# Fitting a minibinder to a charged and oily patch on an acetyltransferase

How can a small protein cover exposed hydrophobic groups when charged side chains stand all around them? That was the problem posed by this site on the 30S ribosomal protein S5 alanine N-acetyltransferase from Lachnospiraceae, where a helix, several strands and their loops mixed both kinds of chemistry. Burying a nonpolar surface is generally favorable, but stripping water from a charge is costly unless a partner takes its place.

The target sequence: MKIEVTTDRLVLKVLNYDSAQKVLDFYLRNGSVFEKYEPVMGEDFYTLSHQRKLLDFEYKNIIKGIMVRYWIFEKDNPNRIIGTVSYRNIVRPIYESCTIGYKMDQEFLNRGYCSEAIRATIPVIARDYGVHRFEALILPDNKPSIHMVEKIGFKYEGLLKDKININGKRLDHCMYAYLANN

The starting minibinder, 72 residues long: SDDDLTPEEREFLELLHEYAKLQAQFQPGDSAAFSVDELDEIEDAFDRAMDAAKKAGMERKFMRLFQAILYQ

Predicted starting complex, target first:
Amino acid sequence: MKIEVTTDRLVLKVLNYDSAQKVLDFYLRNGSVFEKYEPVMGEDFYTLSHQRKLLDFEYKNIIKGIMVRYWIFEKDNPNRIIGTVSYRNIVRPIYESCTIGYKMDQEFLNRGYCSEAIRATIPVIARDYGVHRFEALILPDNKPSIHMVEKIGFKYEGLLKDKININGKRLDHCMYAYLANN
Amino acid sequence: SDDDLTPEEREFLELLHEYAKLQAQFQPGDSAAFSVDELDEIEDAFDRAMDAAKKAGMERKFMRLFQAILYQ
Repeated sequence: MKIEVTTDRLVLKVLNYDSAQKVLDFYLRNGSVFEKYEPVMGEDFYTLSHQRKLLDFEYKNIIKGIMVRYWIFEKDNPNRIIGTVSYRNIVRPIYESCTIGYKMDQEFLNRGYCSEAIRATIPVIARDYGVHRFEALILPDNKPSIHMVEKIGFKYEGLLKDKININGKRLDHCMYAYLANN
Repeated sequence: SDDDLTPEEREFLELLHEYAKLQAQFQPGDSAAFSVDELDEIEDAFDRAMDAAKKAGMERKFMRLFQAILYQ
């Protein structure tokens, strides 16, 4: 399991329970912005104890080999999380697929950081977890996300009706897929 | 009969079924969207199924079936 990936500007890390404060700070800075395309979180989500539990849960799933989550840092600022990229629902042997997710700190948008992180981690996940097909589910009106994955090389495959229930409303999602060279 | 499951094998399959039902409810797998109680419930169901698999000598089979469950 590769727990750290370095790029030109970034350090991408798998974090455990001990990093819960940094994760909490990230969500406190960005919670209202994330609500545009994601579920509204309850007040308990914005507590240290909840973030500890979530990190512990995810770390166990990373060990099981069914997901990976990298937290994104600038190289010269190891104390501030500026985003996250995750690879969930890693399924082998016959599917060789997973679902990618990502979030960026609002102050760090439009710098190419998210795409830099994704481009650096896709080969790691493909090699180390035997993934060929990377799926992204994107709300049709989330144009920045669509443009970013298209630039990376994801291809549109169709509209999935009522795919995800967000805040009590079933919403369509565009399926984008990236096929690794393995 | 020779085709009957042992009690340990029956318990494992029952617990695997319960885990599969919970996993299906929590797809598409963004764990950030779940309460602590929901996270604990999924984790407990997995651990119970794994413990039963170990008792039945079916740990490798559980990991193979676990992958198939993720796509149900």

All structures and binding changes here came from computational prediction, and none was measured in an experiment.

In the starting model, the binder's second helix lay against the target helix bearing Lys53, Phe57 and Lys64. The binder loop preceding it reached target Phe45 and Glu58, and the third helix met the target loop around Val91. Each step mutated the baseline, meaning the best binder so far, and was compared with it.

## 1. Phe46Trp

Phe46Trp, in the binder's second helix, was predicted to be beneficial and became part of the baseline. Both the old and the new ring rested against target Lys64. The partner had not changed, so the gain may have come from the broader indole covering more of the lysine's hydrocarbon chain, or interacting more favorably with its positive charge.

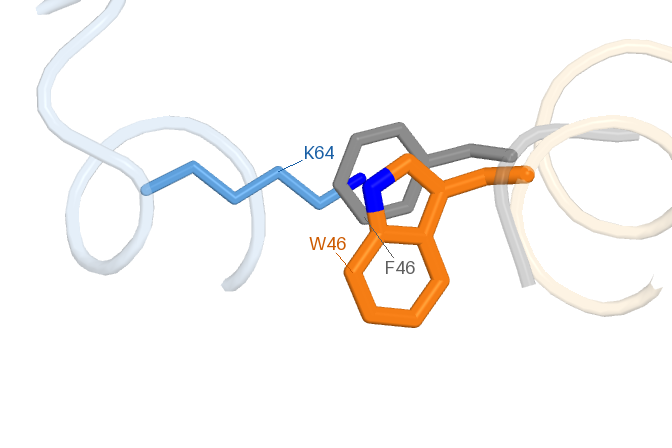
Phe46Trp beside target Lys64, with the old side chain in gray, the new one in orange and the target residue in blue. These views use one predicted model apiece and draw its polar contacts as dashes; the text goes by what most predictions agree on, which may be fewer bonds.

## 2. Ala33Ile/Glu43Tyr

The pair Ala33Ile/Glu43Tyr was predicted to be strongly deleterious and was dropped. In the baseline, the binder's loop residue Ala33 only grazed target Met41, while Glu43 on the second helix formed salt bridges with target Lys53 and Lys60. The mutant could not be placed reliably on the target. Losing the carboxylate was a plausible cause, although the bulkier isoleucine may also have contributed.

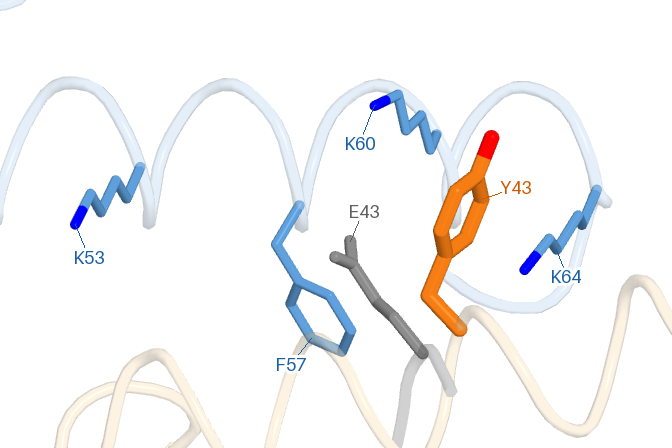
Glu43Tyr with target Lys53, Phe57, Lys60 and Lys64.

## 3. Gln23Lys/Ala32Gly

Gln23Lys/Ala32Gly was predicted to be deleterious, so the baseline stood. Gln23, on the binder's first helix, had touched target Ile66, and Ala32 in the binder's loop had touched target Phe45. With no trustworthy arrangement for the mutant, the cause remained open. Glycine removed a methyl group and could have loosened the loop, while lysine brought a charge toward a hydrophobic partner.

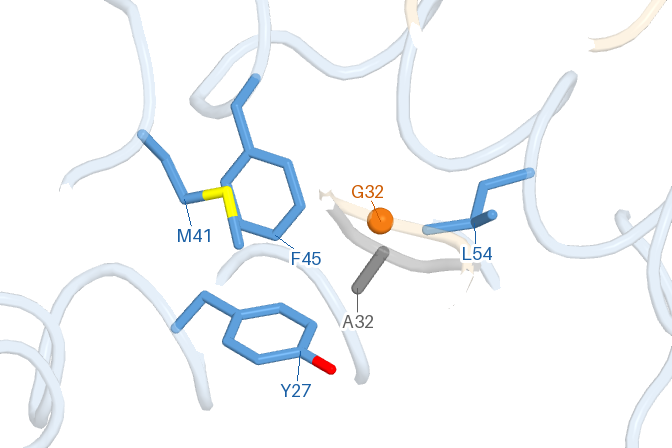
Ala32Gly with target Tyr27, Met41, Phe45 and Leu54.

## 4. Val36Thr/Trp46Phe

A strongly deleterious effect was predicted for Val36Thr/Trp46Phe, and neither second-helix mutation was kept. Binder Val36 had leaned on target His50 and Lys53, and Trp46 on target Lys64, but the mutant's position was too uncertain to interpret. This step undid the earlier tryptophan gain and also exchanged a methyl for a hydroxyl, and the two costs could not be separated.

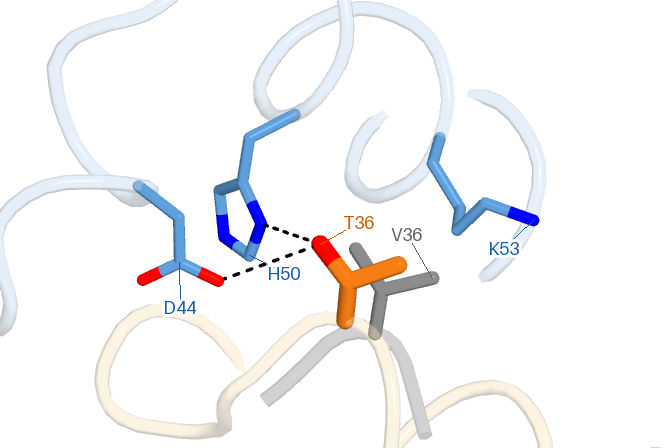
Val36Thr with target Asp44, His50 and Lys53.

## 5. Leu39Met/Tyr71Lys

Leu39Met/Tyr71Lys was predicted to be neutral, leaving the baseline unchanged. On the binder's second helix, methionine met the same target residues as leucine: Lys53, Leu54 and Phe57. Near the end of the third helix, lysine preserved tyrosine's contacts with target Val91 and Tyr95, including a backbone hydrogen bond to the latter. Each long side chain apparently stood in for its predecessor, though opposing effects could have cancelled.

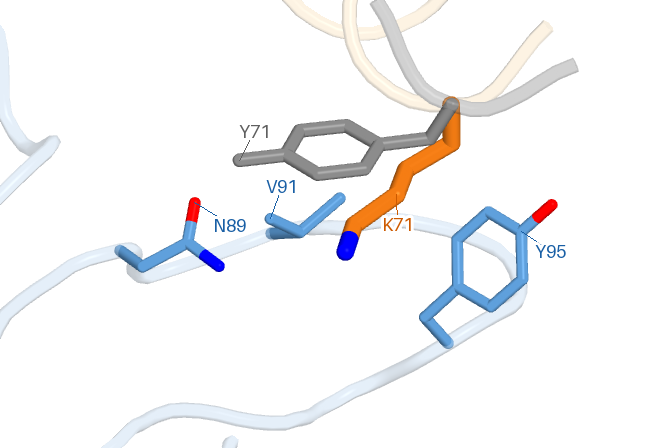
Tyr71Lys with target Asn89, Val91 and Tyr95.

## 6. Glu43Trp

On its own, Glu43Trp was predicted to be strongly deleterious and was rejected. The binder's glutamate had paired with target Lys53 and Lys60 and lain against Phe57, whereas the tryptophan variant gave no dependable complex. Together with step 2, this suggested that the position favored a negative charge over an aromatic ring, even with target Asp56 nearby.

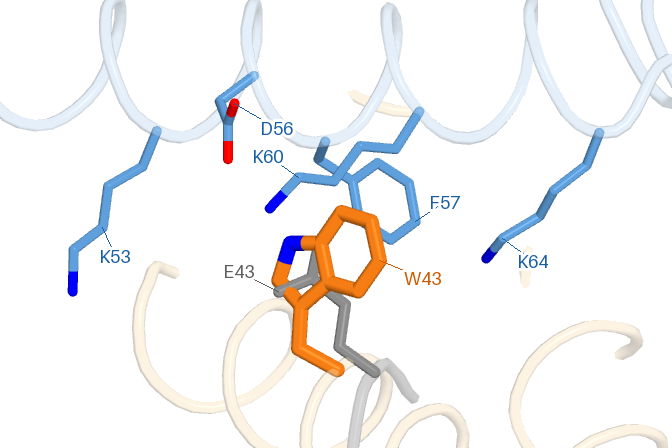
Glu43Trp with target Lys53, Asp56, Phe57, Lys60 and Lys64.

## 7. Gln23Trp/Leu39Met

The combination Gln23Trp/Leu39Met was predicted to be beneficial, and both mutations were carried forward. Binder Trp23 retained the contact with target Ile66, and Met39 those with target Lys53, Leu54 and Phe57. Elsewhere, binder Gln67 gained contact with target Arg92 and a hydrogen bond to its backbone. An indole plausibly suited the isoleucine better than an amide did, but neither mutation was tested alone.

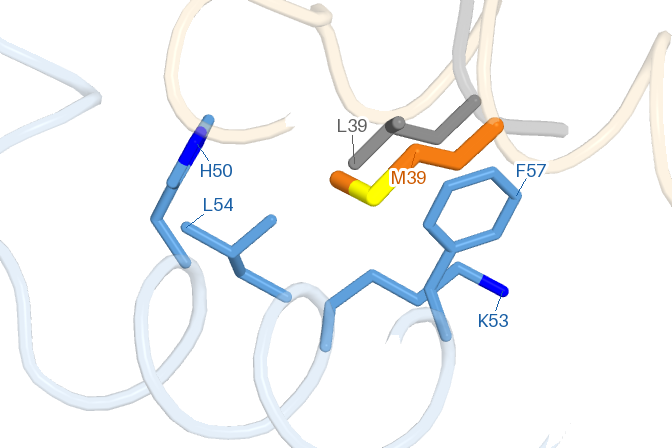
Leu39Met with target His50, Lys53, Leu54 and Phe57.

## 8. Tyr19Glu

Tyr19Glu, in the first helix, was predicted to be neutral and was not adopted. The tyrosine had brushed target Lys64 and Ile66, and the glutamate found no lasting partner. Binder Trp23 picked up target Phe57, while binder Gln67 lost its packing against target Arg92. In this baseline, position 19 seemed peripheral.

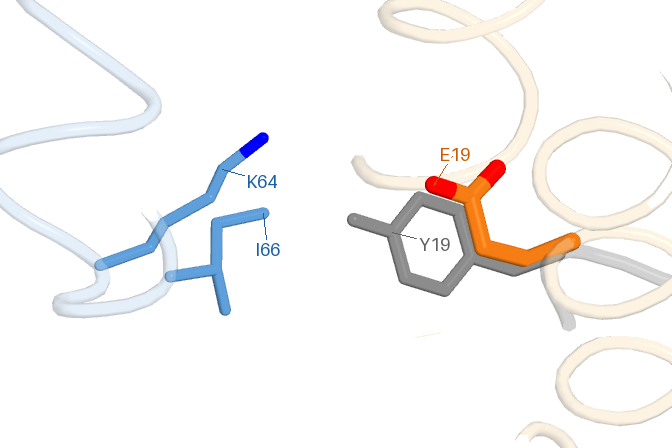
Tyr19Glu with target Lys64 and Ile66.

## 9. Trp46Phe

The single reversion Trp46Phe was predicted to be deleterious, so tryptophan stayed. Phenylalanine still reached target Lys64, but binder Gln67 lost its contacts with target Val91 and Arg92, including the hydrogen bond. New contacts from binder Trp23 to target Phe57 and from binder Phe66 to target Lys64 evidently did not compensate. The larger ring may have helped to seat the binder as a whole.

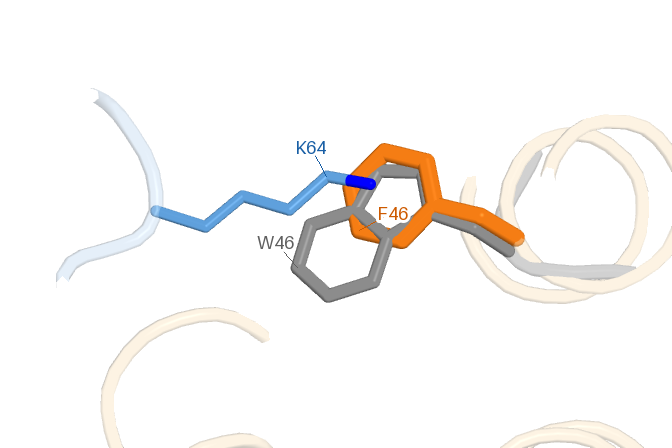
Trp46Phe beside target Lys64.

## 10. Gln27Ile

For Gln27Ile, in the binder's loop, the prediction was neutral, and glutamine was retained. Isoleucine stayed against target Asn89 but could not make glutamine's hydrogen bond to it. That bond was probably worth little, as is common where water can satisfy the same polar groups.

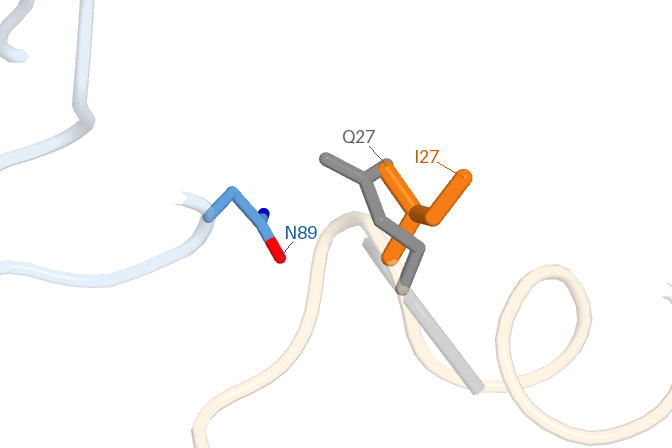
Gln27Ile beside target Asn89.

## 11. Tyr71Ala

Tyr71Ala was predicted to be strongly beneficial and set a new baseline. Tyrosine had lain against target Val91 and Tyr95, whereas alanine tucked against target Pro93, Ile94 and Tyr95 and kept the backbone hydrogen bond to Tyr95. Binder Gln67 gave up its packing against target Arg92. In the binder's loop, however, Pro28 now met target Thr99, and Asp30 formed a salt bridge with target Arg88.

A small side chain may have let the binder settle more closely, with effects well beyond the mutated position. That reading also fitted step 5, where a long lysine had simply reproduced the tyrosine's contacts.

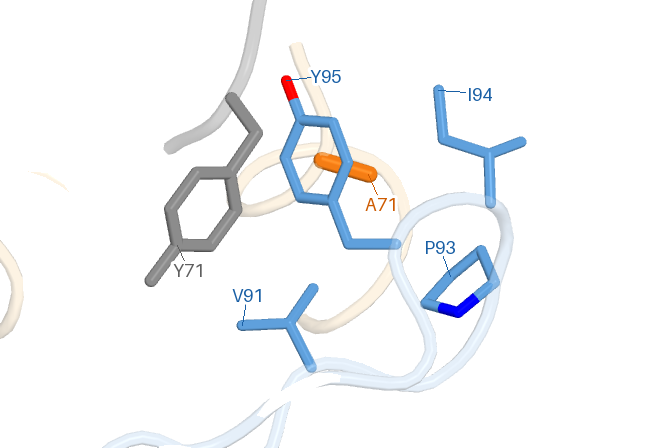
Tyr71Ala with target Val91, Pro93, Ile94 and Tyr95.

## 12. Gln27Arg/Gln67Arg

Gln27Arg/Gln67Arg was predicted to be strongly deleterious and was discarded. Binder position 27 still touched target Asn89. On the binder's third helix, Gln67 had hydrogen-bonded to the backbone of target Ile90 and Arg92; arginine lay against Arg92 but bonded to the backbone of target Gly65 instead. The binder's loop also lost target Thr99 and Arg88. Altered hydrogen bonding and added positive charge near target arginines were both possible causes.

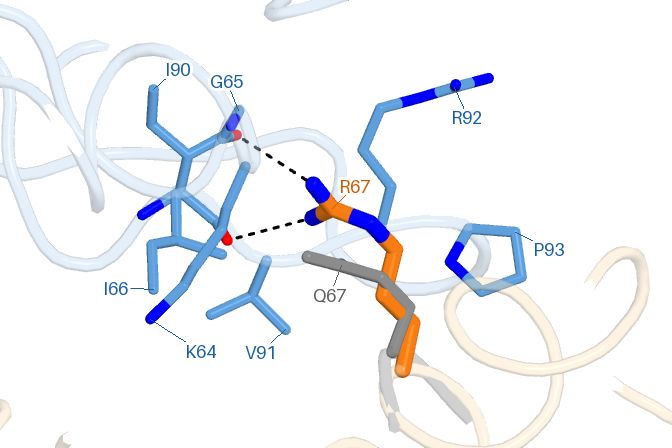
Gln67Arg with target Gly65, Ile90, Arg92, Pro93 and their neighbors.

## 13. Tyr19Glu

Tyr19Glu, repeated on the baseline containing Ala71, was predicted to be strongly deleterious, and tyrosine remained. The ring had only skimmed target Asn61, Lys64 and Ile66, and glutamate again had no stable partner, so local contacts hardly explained the size of the effect. Farther away, binder Pro28 and Asp30 lost target Thr99 and Arg88, respectively. Those contacts had been absent at step 8, which may be why the same mutation was tolerated then.

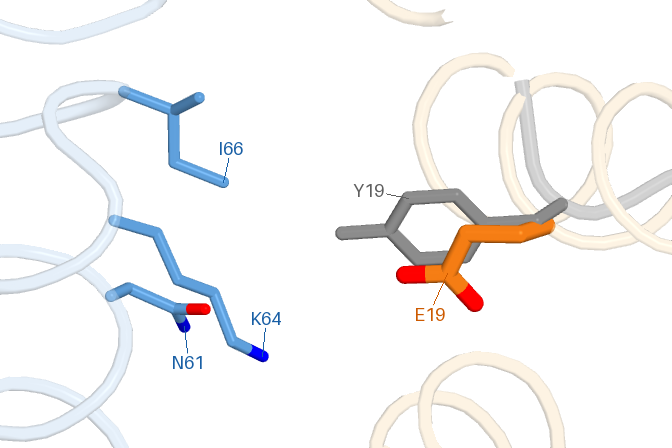
Tyr19Glu with target Asn61, Lys64 and Ile66.

## 14. Phe34Ile

The loop mutation Phe34Ile was predicted to be deleterious and was set aside. Either side chain reached target Phe57, but neighboring contacts shifted. Binder Pro28 lost target Thr99 and binder Ser31 lost target Phe57, although binder Ala33 gained target Met41 and binder Asp30 escaped the like charge of target Glu58. The flat ring may have supported the loop's shape better than a branched side chain.

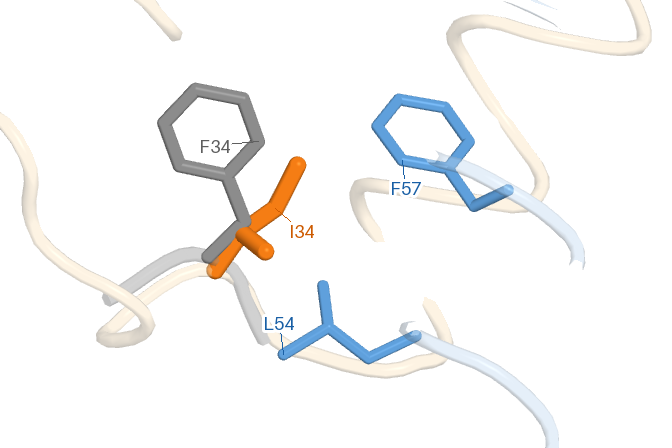
Phe34Ile with target Leu54 and Phe57.

## 15. Gln67Leu

With Gln67Leu, the predicted effect was strongly deleterious, and the baseline held. Leucine touched target Arg92 but had no amide with which to bond to the backbone of target Ile90 and Arg92. Binder Ala71 also lost target Pro93, and binder Asp30 lost its packing against target Arg88. This step isolated position 67 and suggested, in line with step 12, that hydrogen bonds of the proper reach mattered there.

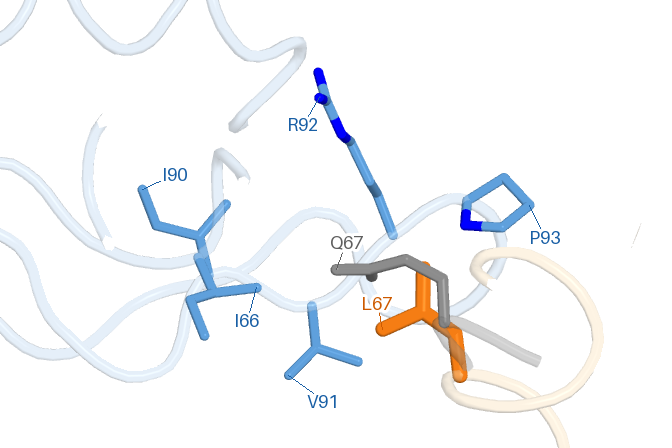
Gln67Leu with target Ile66, Ile90, Val91, Arg92 and Pro93.

## 16. Gln27Met/Asp30Lys

Gln27Met/Asp30Lys was predicted to be strongly deleterious and went no further. Binder Asp30 had formed salt bridges with target Arg69, Arg88 and Lys103, whereas lysine made only glancing contact with Arg88. Methionine left target Asn89 and scarcely reached target Met67 and Arg88. Binder Pro28 and Ser31 lost their partners too. Reversing a charge beside a basic cluster was a likely cause, though methionine's share was unknown.

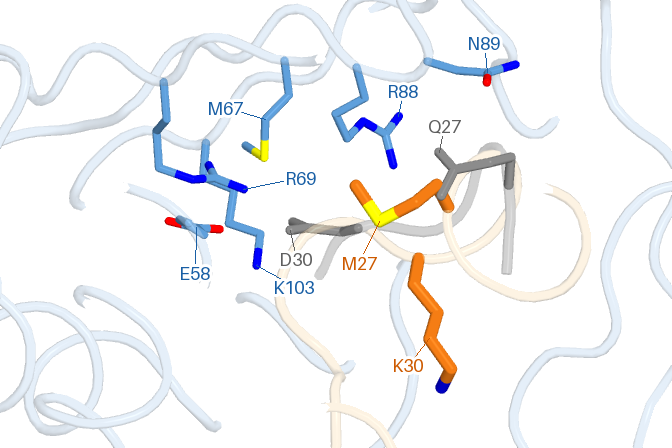
Asp30Lys and Gln27Met with target Glu58, Met67, Arg69, Arg88, Asn89 and Lys103.

## 17. Ala32Val

Ala32Val was predicted to be deleterious, so the binder's loop kept its alanine. Alanine had touched target Phe45, and valine added target Tyr27 and Leu54 with no losses elsewhere. The contacts therefore did not explain the result. A branched side chain might have crowded the space or strained the loop.

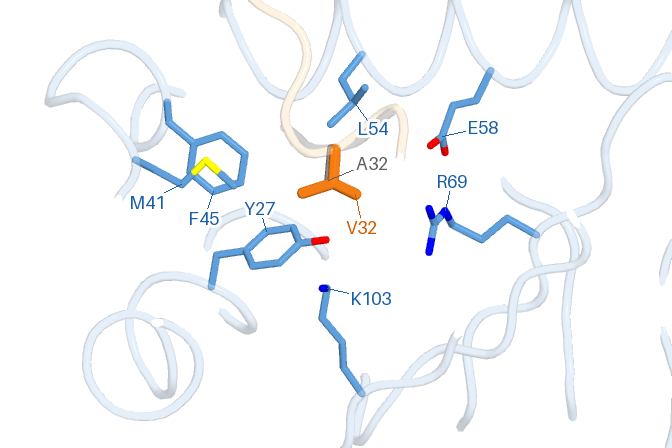
Ala32Val with target Tyr27, Phe45, Leu54 and surrounding residues.

## 18. Met39Asn

The prediction for Met39Asn was strongly deleterious, and methionine was kept. It had nestled among target Lys53, Leu54 and Phe57, as leucine had before it, while the asparagine variant could not be positioned with any certainty. A short, polar amide was presumably a poor match for this largely nonpolar surface.

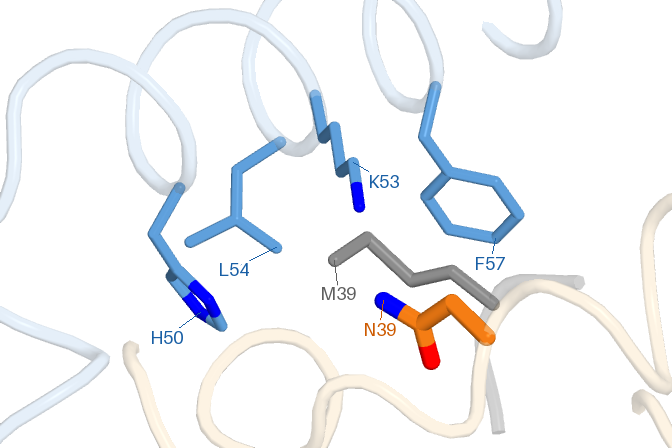
Met39Asn with target His50, Lys53, Leu54 and Phe57.

## What this target wanted from a binder

The best design emerged from step 11. It carried Gln23Trp/Leu39Met/Phe46Trp/Tyr71Ala, had a confidently modelled interface and was predicted to bind far better than the start.

Its sequence: SDDDLTPEEREFLELLHEYAKLWAQFQPGDSAAFSVDEMDEIEDAWDRAMDAAKKAGMERKFMRLFQAILAQ

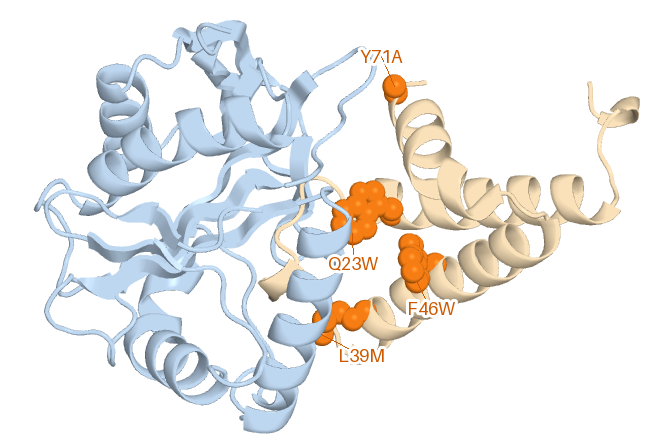
The whole final complex, with the target in pale blue, the binder in pale orange and the side chains that differ from the start as orange spheres.

Along the target helix, the predictions favored hydrophobic coverage flanked by complementary charge. On the binder, that meant methionine or leucine at 39 against target Leu54 and Phe57, glutamate at 43 between target Lys53 and Lys60, and tryptophan at 46 against target Lys64. Tryptophan at 23, beside target Ile66, was favored in combination with Met39.

In the binder's loop, they favored aspartate at 30 facing target Arg69, Arg88 and Lys103, although that position was changed only as part of a pair, along with alanine at 32 and phenylalanine at 34. On the third helix, they favored glutamine at 67 to bond with the target's backbone, and a small alanine at 71 to fit against target Pro93, Ile94 and Tyr95.

The predictions argued against an aromatic ring at binder position 43, a short polar side chain at 39, beta-branched residues at 32 or 34, and loss of the amide at 67. They also disfavored glutamate at 19 once Ala71 was present, so tolerance in one baseline did not guarantee tolerance in the next.